# Substitutions in an antibody Fv modelled against a Sulfurovum hydrogenase maturation endopeptidase

The target was a HyaD/HybD family hydrogenase maturation endopeptidase from Sulfurovum, or possibly one domain of it: MKTIVIGVGNTLFKDDGIGVYAASYLKNNYAFSPHLEILDGGTMGLNLIGYLQAYEQVVILDTLSIDDEPGKLYRIPGEAFHGLGAQRNTAHEVEIIQMLEAGALYGLKARVTILGIVPEDITSVSIGLSSALEKQFSSYLQLVLDEITALGIKPRRTKERSLQTVIAELMGSDHR

The starting antibody Fv was: VH: EVQLVQSGAEVKKPGASVKVSCKASGYISTIALIYWVRQAPGQGLEWIGEINIKEGATNFNEKFKSRATLTVDTSTSTAYLELSSLRSEDTAVYYCARIYFPEYWGQGTLVTVSS VL: DIQMTQSPSSLSASVGDRVTITCKASQNIELNLAWFQQKPGKAPKGLIYSGTLLQSGVPSRFSGSGSGTDFTLTISSLQPEDFATYYCQQHFSDPVTFGQGTKVEIK

In silico complex, binder last:
Amino acid sequence: MKTIVIGVGNTLFKDDGIGVYAASYLKNNYAFSPHLEILDGGTMGLNLIGYLQAYEQVVILDTLSIDDEPGKLYRIPGEAFHGLGAQRNTAHEVEIIQMLEAGALYGLKARVTILGIVPEDITSVSIGLSSALEKQFSSYLQLVLDEITALGIKPRRTKERSLQTVIAELMGSDHR
Amino acid sequence: EVQLVQSGAEVKKPGASVKVSCKASGYISTIALIYWVRQAPGQGLEWIGEINIKEGATNFNEKFKSRATLTVDTSTSTAYLELSSLRSEDTAVYYCARIYFPEYWGQGTLVTVSS
Amino acid sequence: DIQMTQSPSSLSASVGDRVTITCKASQNIELNLAWFQQKPGKAPKGLIYSGTLLQSGVPSRFSGSGSGTDFTLTISSLQPEDFATYYCQQHFSDPVTFGQGTKVEIK
Repeated sequence: MKTIVIGVGNTLFKDDGIGVYAASYLKNNYAFSPHLEILDGGTMGLNLIGYLQAYEQVVILDTLSIDDEPGKLYRIPGEAFHGLGAQRNTAHEVEIIQMLEAGALYGLKARVTILGIVPEDITSVSIGLSSALEKQFSSYLQLVLDEITALGIKPRRTKERSLQTVIAELMGSDHR
Repeated sequence: EVQLVQSGAEVKKPGASVKVSCKASGYISTIALIYWVRQAPGQGLEWIGEINIKEGATNFNEKFKSRATLTVDTSTSTAYLELSSLRSEDTAVYYCARIYFPEYWGQGTLVTVSS
Repeated sequence: DIQMTQSPSSLSASVGDRVTITCKASQNIELNLAWFQQKPGKAPKGLIYSGTLLQSGVPSRFSGSGSGTDFTLTISSLQPEDFATYYCQQHFSDPVTFGQGTKVEIK
């Protein structure tokens, strides 16, 4: 099955970047068999709909505006994501909902899963994660790796690059 | 909660075949790869092969490839190992497992091959 | 096939001891080594995956280290429930292969 993992969020706003950080961390530290595409989806929003057409399985890594403890983890099937009724949604949560609705309208059959984490701080203009989400980062990665394995894709760990190194390279600087 | 429940112990004669079942209970969408491993009495662990229970794709240890068959019934969430042309050295506990993320092991199935 | 060689094959230790078990792969497997614990009559239980990562629910006294061909499982302070046989396993390439096991016995 053709599978993609898409990290979404804005890395300028602290915890909002965790989906992008997790995707980049996996890309830097793991190889996958069969092939797994990993995308920094950033703030692309509806521009991601082409991936619903091109892939059979789409895993989205993002924060969730659910009223729960910071760092709490969720696995949400795409069809249930449309049903997040009374919760306030971030801008890119709304964009994900709109993307899923457009995909359903066009009859796209990609199986979508959202792997979410409750943020502590998505309003500060700061690179990196809050303390709460730094503590939960390894658990979030395990949730993502569990989903990848459940889809029949074997991860192989190739490197031990730290989250800080991954973040530094994302920002285009490694202090050479 | 996901559990792997295996079929009961079997006693077979040399030359026969055995079919061991491994039923996944709970949320099936979290299990795609099932490994089969055996352990002869007093011995270590030996990988037989694996099956993708969503797609049916298999991969085998060459030692077993000519005698082992891995199948799945997706309607019952049950994986099967069939081992043919049994010999006394095939006496072992046979496990099904998902070893990676998260780990689940069946309880084991003792297969005894004796005349 | 990648051969996995454990050392020692057995050891005797007391509660509270620091225990180390080594595993050597016949070729570079990067970080793709797991450690399992097995008690008599029971299925194996995962302890460490991907060389250094602790399985959920495993006590922090267990740790994995190493990469490439040489790997170590460490139990920092042996507890009564830790007397068992330990196996390493590579998942770098098929066929998946196990070490021959290390039996940890009460002294």

The site ran from a target helix (Q142 to L151), through G152, into a strand (K154 to R157) and the following loop (T158 to E160). The heavy chain initially lay mostly against the helix and the start of the strand, and the light chain along the strand and loop. Residues were numbered sequentially along each chain, without an antibody numbering scheme. All structures and binding effects reported here were computed, not measured.

Candidate 1. Light-chain F92->W replaced a CDR-L3 phenylalanine that only grazed target R156. With it included, the binder was predicted to track the starting design closely. The tryptophan packed against R156 and made a backbone hydrogen bond to it, but these contacts brought no evident advantage, and the substitution was not kept.

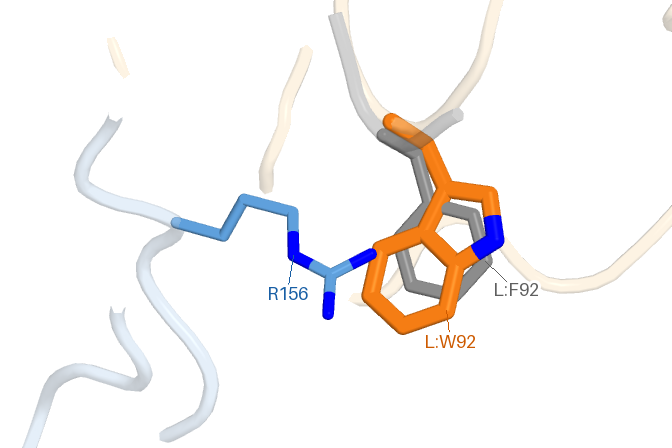
Light-chain F92->W beside target R156, with the old side chain in gray, the new one in orange and target residues in blue. Throughout, dashed lines are the polar contacts of just the one model drawn; only those that persist from model to model count as bonds in the text.

Candidate 2. Heavy-chain E50->D shortened a CDR-H2 side chain that formed a salt bridge with target K154. The substitution greatly weakened predicted binding. The complex could not be modelled reliably. Aspartate keeps the charge but is one methylene shorter, so it may have failed to reach the lysine.

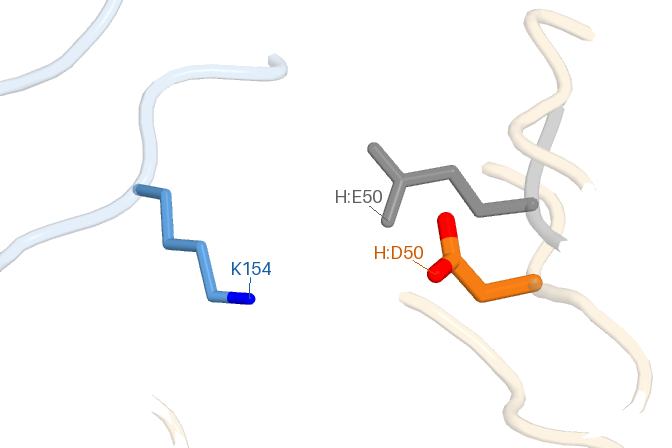
Heavy-chain E50->D with target K154.

Candidate 3. Light-chain L31->H altered a CDR-L1 leucine that packed against target R157, K159 and E160 and shared a backbone-to-backbone hydrogen bond with R157. Modelled binding dropped sharply, and no dependable pose emerged. A flat, polar imidazole probably fitted the aliphatic parts of those side chains less well than leucine.

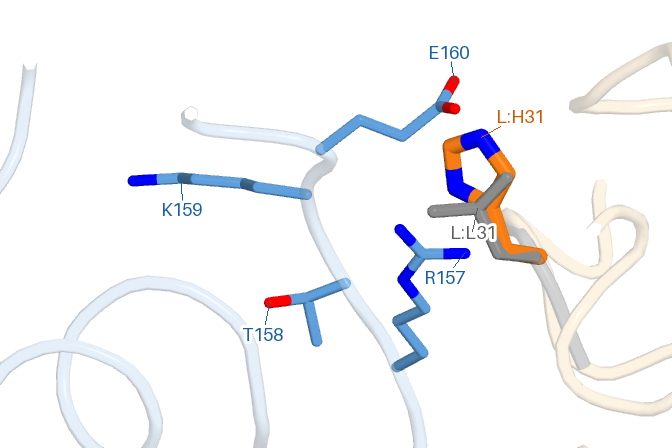
Light-chain L31->H overlaid on the earlier pose, with target R157 to E160.

Candidate 4. Heavy-chain Y35->G + heavy-chain N52->L + light-chain L31->Y changed the same leucine and two marginal contacts: Y35 had brushed target K154, and N52 target L151 and G152. This binder was predicted to fall far short of the best design so far. Its placement was uncertain. Disturbed packing at position 31 or a cavity left by glycine could have contributed, but the effects could not be separated.

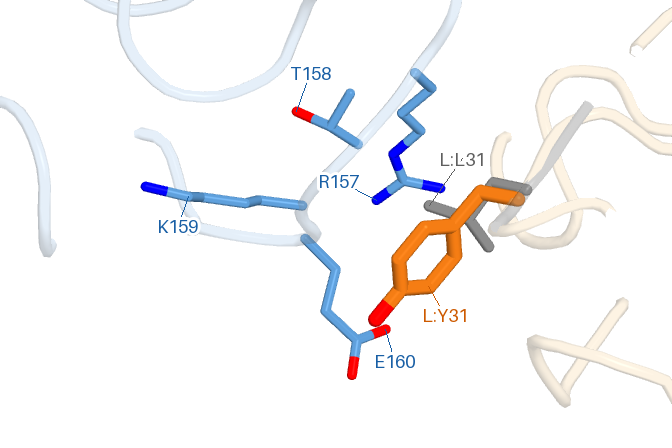
Light-chain L31->Y with target R157 to E160.

Candidate 5. Light-chain S56->R changed a CDR-L2 serine with no stable target contact. With arginine there, the binder was expected to match the best design so far closely. The longer side chain found no lasting partner either, which probably explained the neutral result, and serine was retained.

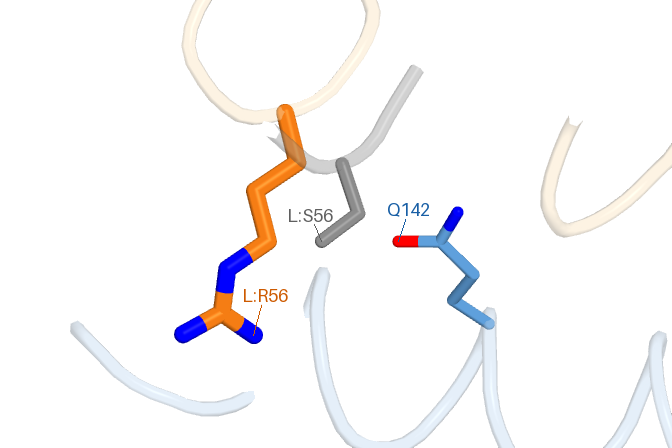
Light-chain S56->R with target Q142.

Candidate 6. Light-chain S50->K replaced a CDR-L2 serine that lay against target R157 and made a backbone hydrogen bond to it. The substitution weakened predicted binding severely, leaving no trustworthy pose. Lysine probably crowded a close contact while bringing positive charge next to the arginine.

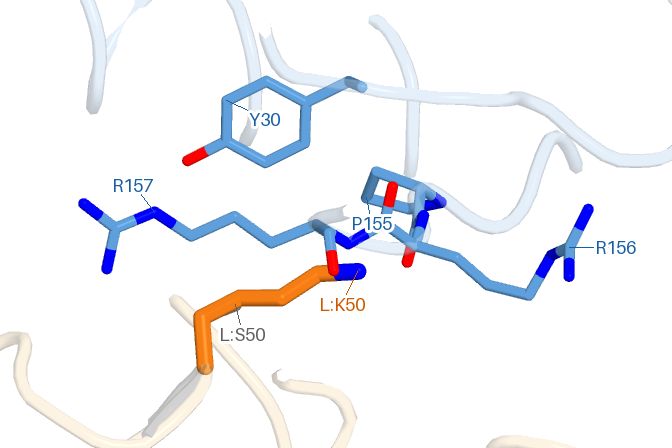
Light-chain S50->K overlaid on the earlier pose, with target Y30, P155, R156 and R157.

Candidate 7. Light-chain L53->Y changed another CDR-L2 residue that packed against target R157. Binding fell, according to the model. The new contacts could not be established, but leucine's compact hydrocarbon may have suited the arginine's flank better than a larger, rigid ring.

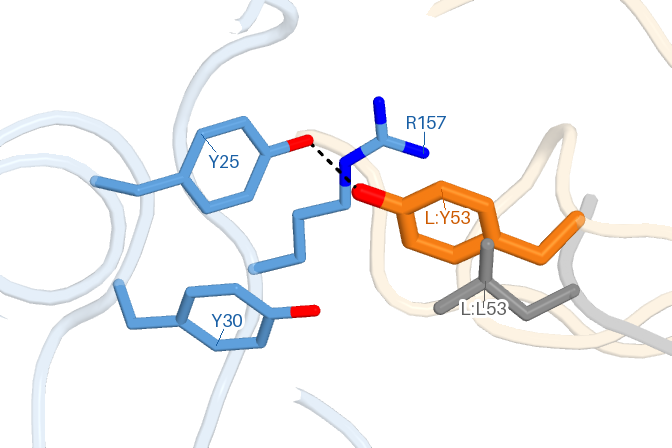
Light-chain L53->Y with target Y25, Y30 and R157.

Candidate 8. Light-chain L31->K returned to the leucine lying against target R157, K159 and E160. The resulting binder heavily underperformed the best design so far in the prediction, and its pose was unresolved. Although E160 offered an opposite charge, two basic residues adjoined it. As with histidine, the loss of leucine's branched, nonpolar shape may have mattered most.

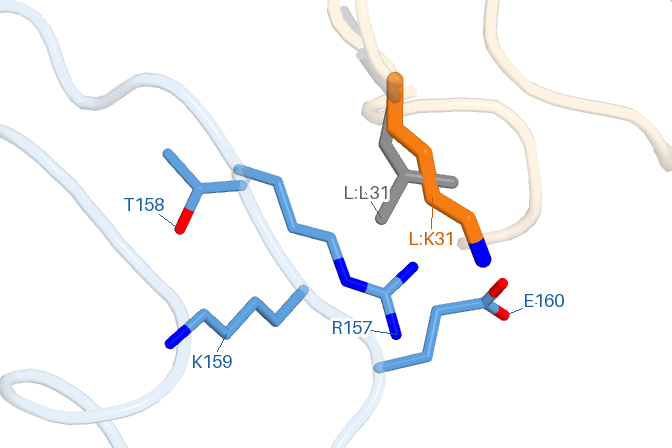
Light-chain L31->K overlaid on the earlier pose, with target R157 to E160.

Candidate 9. Light-chain L31->V + N32->Y + S50->W altered three neighbors of target R157. N32 had hydrogen-bonded to its backbone and packed against target R156, while L31 and S50 had both packed on R157. With these included, the binder was predicted to trail the best design so far by a wide margin. No reliable arrangement was found. Two added aromatics may have crowded the strand while valine reduced packing, though no single cause was isolated.

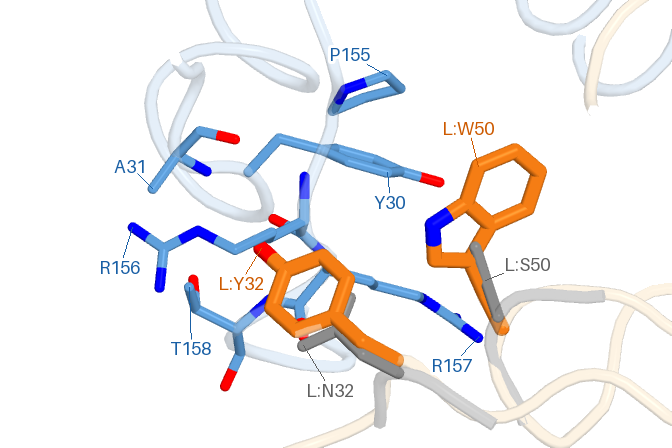
Light-chain N32->Y + S50->W overlaid on the earlier pose, with target Y30, A31 and P155 to T158.

Candidate 10. Heavy-chain Y35->F + heavy-chain E50->D + light-chain E30->Y changed a faint contact with target K154, the salt bridge to it, and a contact with target T158, respectively. The combination greatly weakened computed binding and gave no credible pose. E50->D alone had produced a similar loss, so little could be inferred about the other two substitutions.

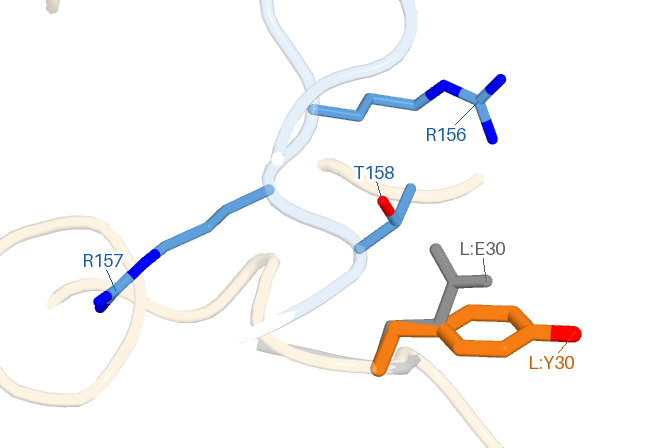
Light-chain E30->Y overlaid on the earlier pose, with target R156, R157 and T158.

Candidate 11. Heavy-chain E55->N removed a CDR-H2 charge that had made only glancing contact with target M1. Predicted binding rose, and this became the best design so far. The asparagine merely skimmed target G152, but heavy-chain A32 and L33 gained packing against target T149. The benefit was probably indirect, with the shorter, neutral residue letting the heavy chain settle against the helix.

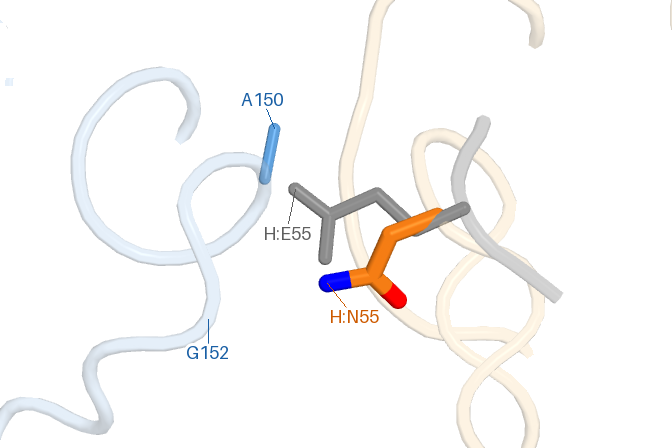
Heavy-chain E55->N with target A150 and G152, the previous binder overlaid on the new pose.

Candidate 12. Heavy-chain I31->N changed a CDR-H1 isoleucine with no persistent target contact. The binder bearing it fared far worse in the model than the best design so far. Asparagine made no lasting contact either, and neighboring A32 lost its packing against target T149. Direct contacts did not explain so large a drop; isoleucine may have supported the loop's shape.

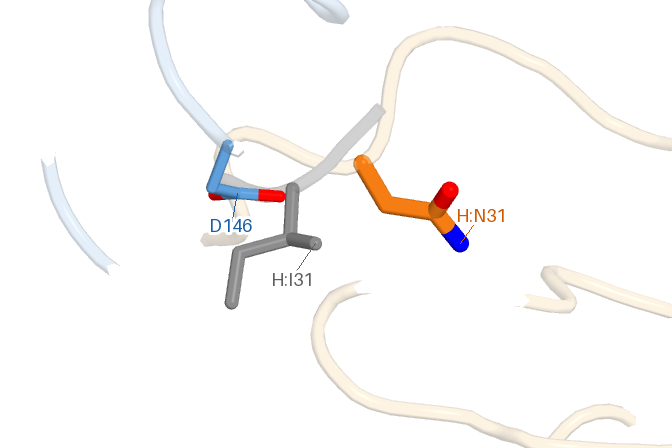
Heavy-chain I31->N with target D146.

Candidate 13. Light-chain F92->W was tested again, now in the design carrying heavy-chain N55, where F92 packed against target R156. With tryptophan included, the binder was predicted to outbind the best design so far, and the substitution was kept. W92 preserved the packing and added a backbone hydrogen bond to R156. Heavy-chain Y100 also gained packing on target T149, and light-chain T52 a hydrogen bond to target E160. Since candidate 1 had formed the same local contacts without benefit, the gain probably depended on how the wider interface sat.

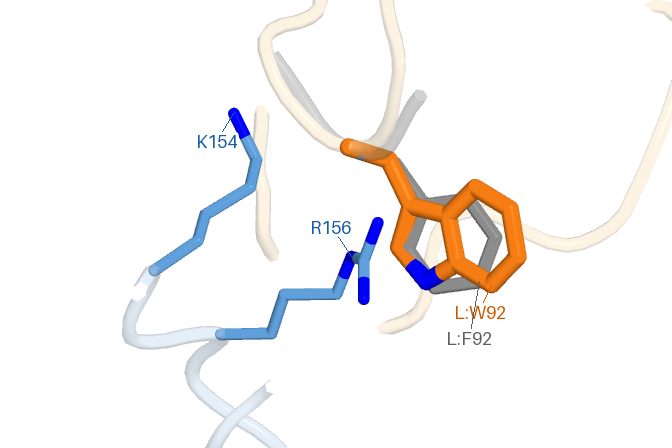
Light-chain F92->W with target K154 and R156.

Candidate 14. Heavy-chain T30->I + I53->F + K54->R changed one CDR-H1 and two CDR-H2 positions. T30 had lightly touched target R75, L143, D146, E147 and A150, whereas I53 had no regular contact. K54 had packed on A150, near the like-charged R75. The combination strengthened predicted binding and was carried forward. I30 packed against L143, and R54 formed a salt bridge with E147 while remaining against A150 and near R75. F53 made no stable contact. Light-chain L31 gained packing on target T158, and heavy-chain Y100 lost it on target P155. The hydrophobic contact and salt bridge were plausible contributors, but neither was tested alone.

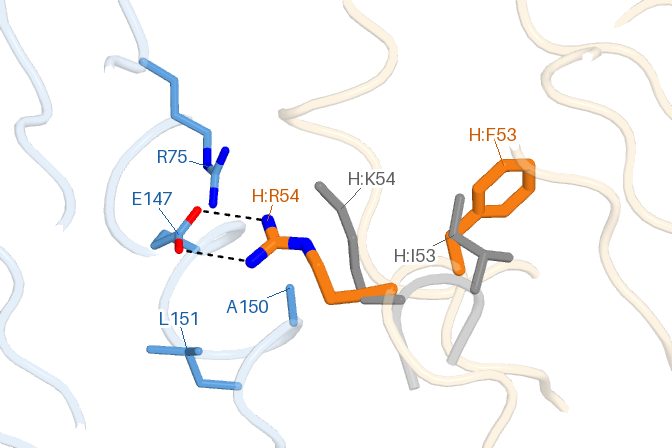
Heavy-chain K54->R + I53->F with target R75, E147, A150 and L151.

Candidate 15. Light-chain N32->D + L53->E + H91->E placed three acids along the basic target strand. N32 had contacted R156 and the R157 backbone, L53 had packed on R157, and H91 had made a backbone hydrogen bond to K154. Modelled binding dropped steeply, with no well-defined pose. Charge complementarity apparently could not replace the original fit: aspartate lacks asparagine's side-chain hydrogen-bond donor, and burying acids is costly. The individual effects remained unknown.

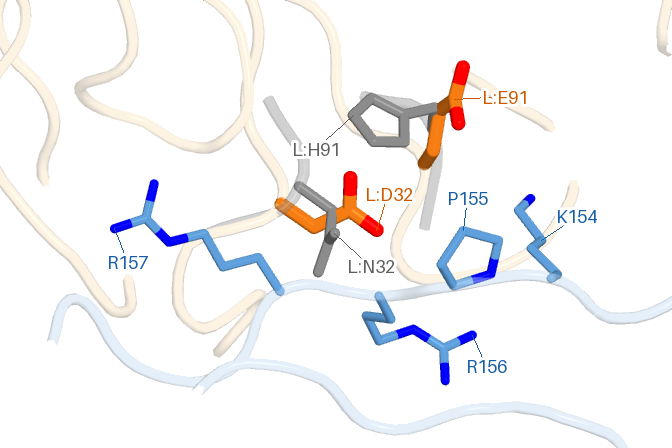
Light-chain N32->D + H91->E overlaid on the earlier pose, with target K154 to R157.

Candidate 14 was the best design overall, carrying heavy-chain T30->I + I53->F + K54->R + E55->N and light-chain F92->W. It was predicted to bind far better than the starting design, with a confidently modelled interface.

Its sequence was: VH: EVQLVQSGAEVKKPGASVKVSCKASGYISIIALIYWVRQAPGQGLEWIGEINFRNGATNFNEKFKSRATLTVDTSTSTAYLELSSLRSEDTAVYYCARIYFPEYWGQGTLVTVSS VL: DIQMTQSPSSLSASVGDRVTITCKASQNIELNLAWFQQKPGKAPKGLIYSGTLLQSGVPSRFSGSGSGTDFTLTISSLQPEDFATYYCQQHWSDPVTFGQGTKVEIK

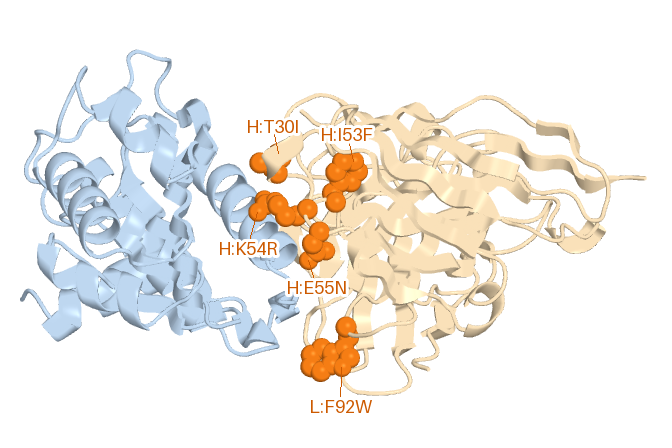
The final complex, with the target in pale blue, the binder in pale orange and side chains differing from the start as orange spheres.

Along the target strand, the predictions favored close packing and backbone hydrogen bonds. Target R157 was central, and was best served by light-chain leucines at 31 and 53, asparagine at 32 and a small serine at 50. Tryptophan at light-chain 92 suited target R156, though it helped only once heavy-chain N55 was present. Glutamate was preferred to aspartate at heavy-chain 50, although its salt bridge was not evident in the final model, where heavy-chain Y100 and light-chain H91 hydrogen-bonded to target K154.

On the target helix, the favored design combined nonpolar packing from heavy-chain I30, A32, L33, Y100 and F101 with salt bridges from heavy-chain R54 and R98 to target E147 and D146. It also had neutral asparagine at heavy-chain 55 and retained isoleucine at heavy-chain 31. The predictions argued against making that isoleucine polar, placing bulky or charged side chains around target R157, or clustering acids along the strand simply because it was basic.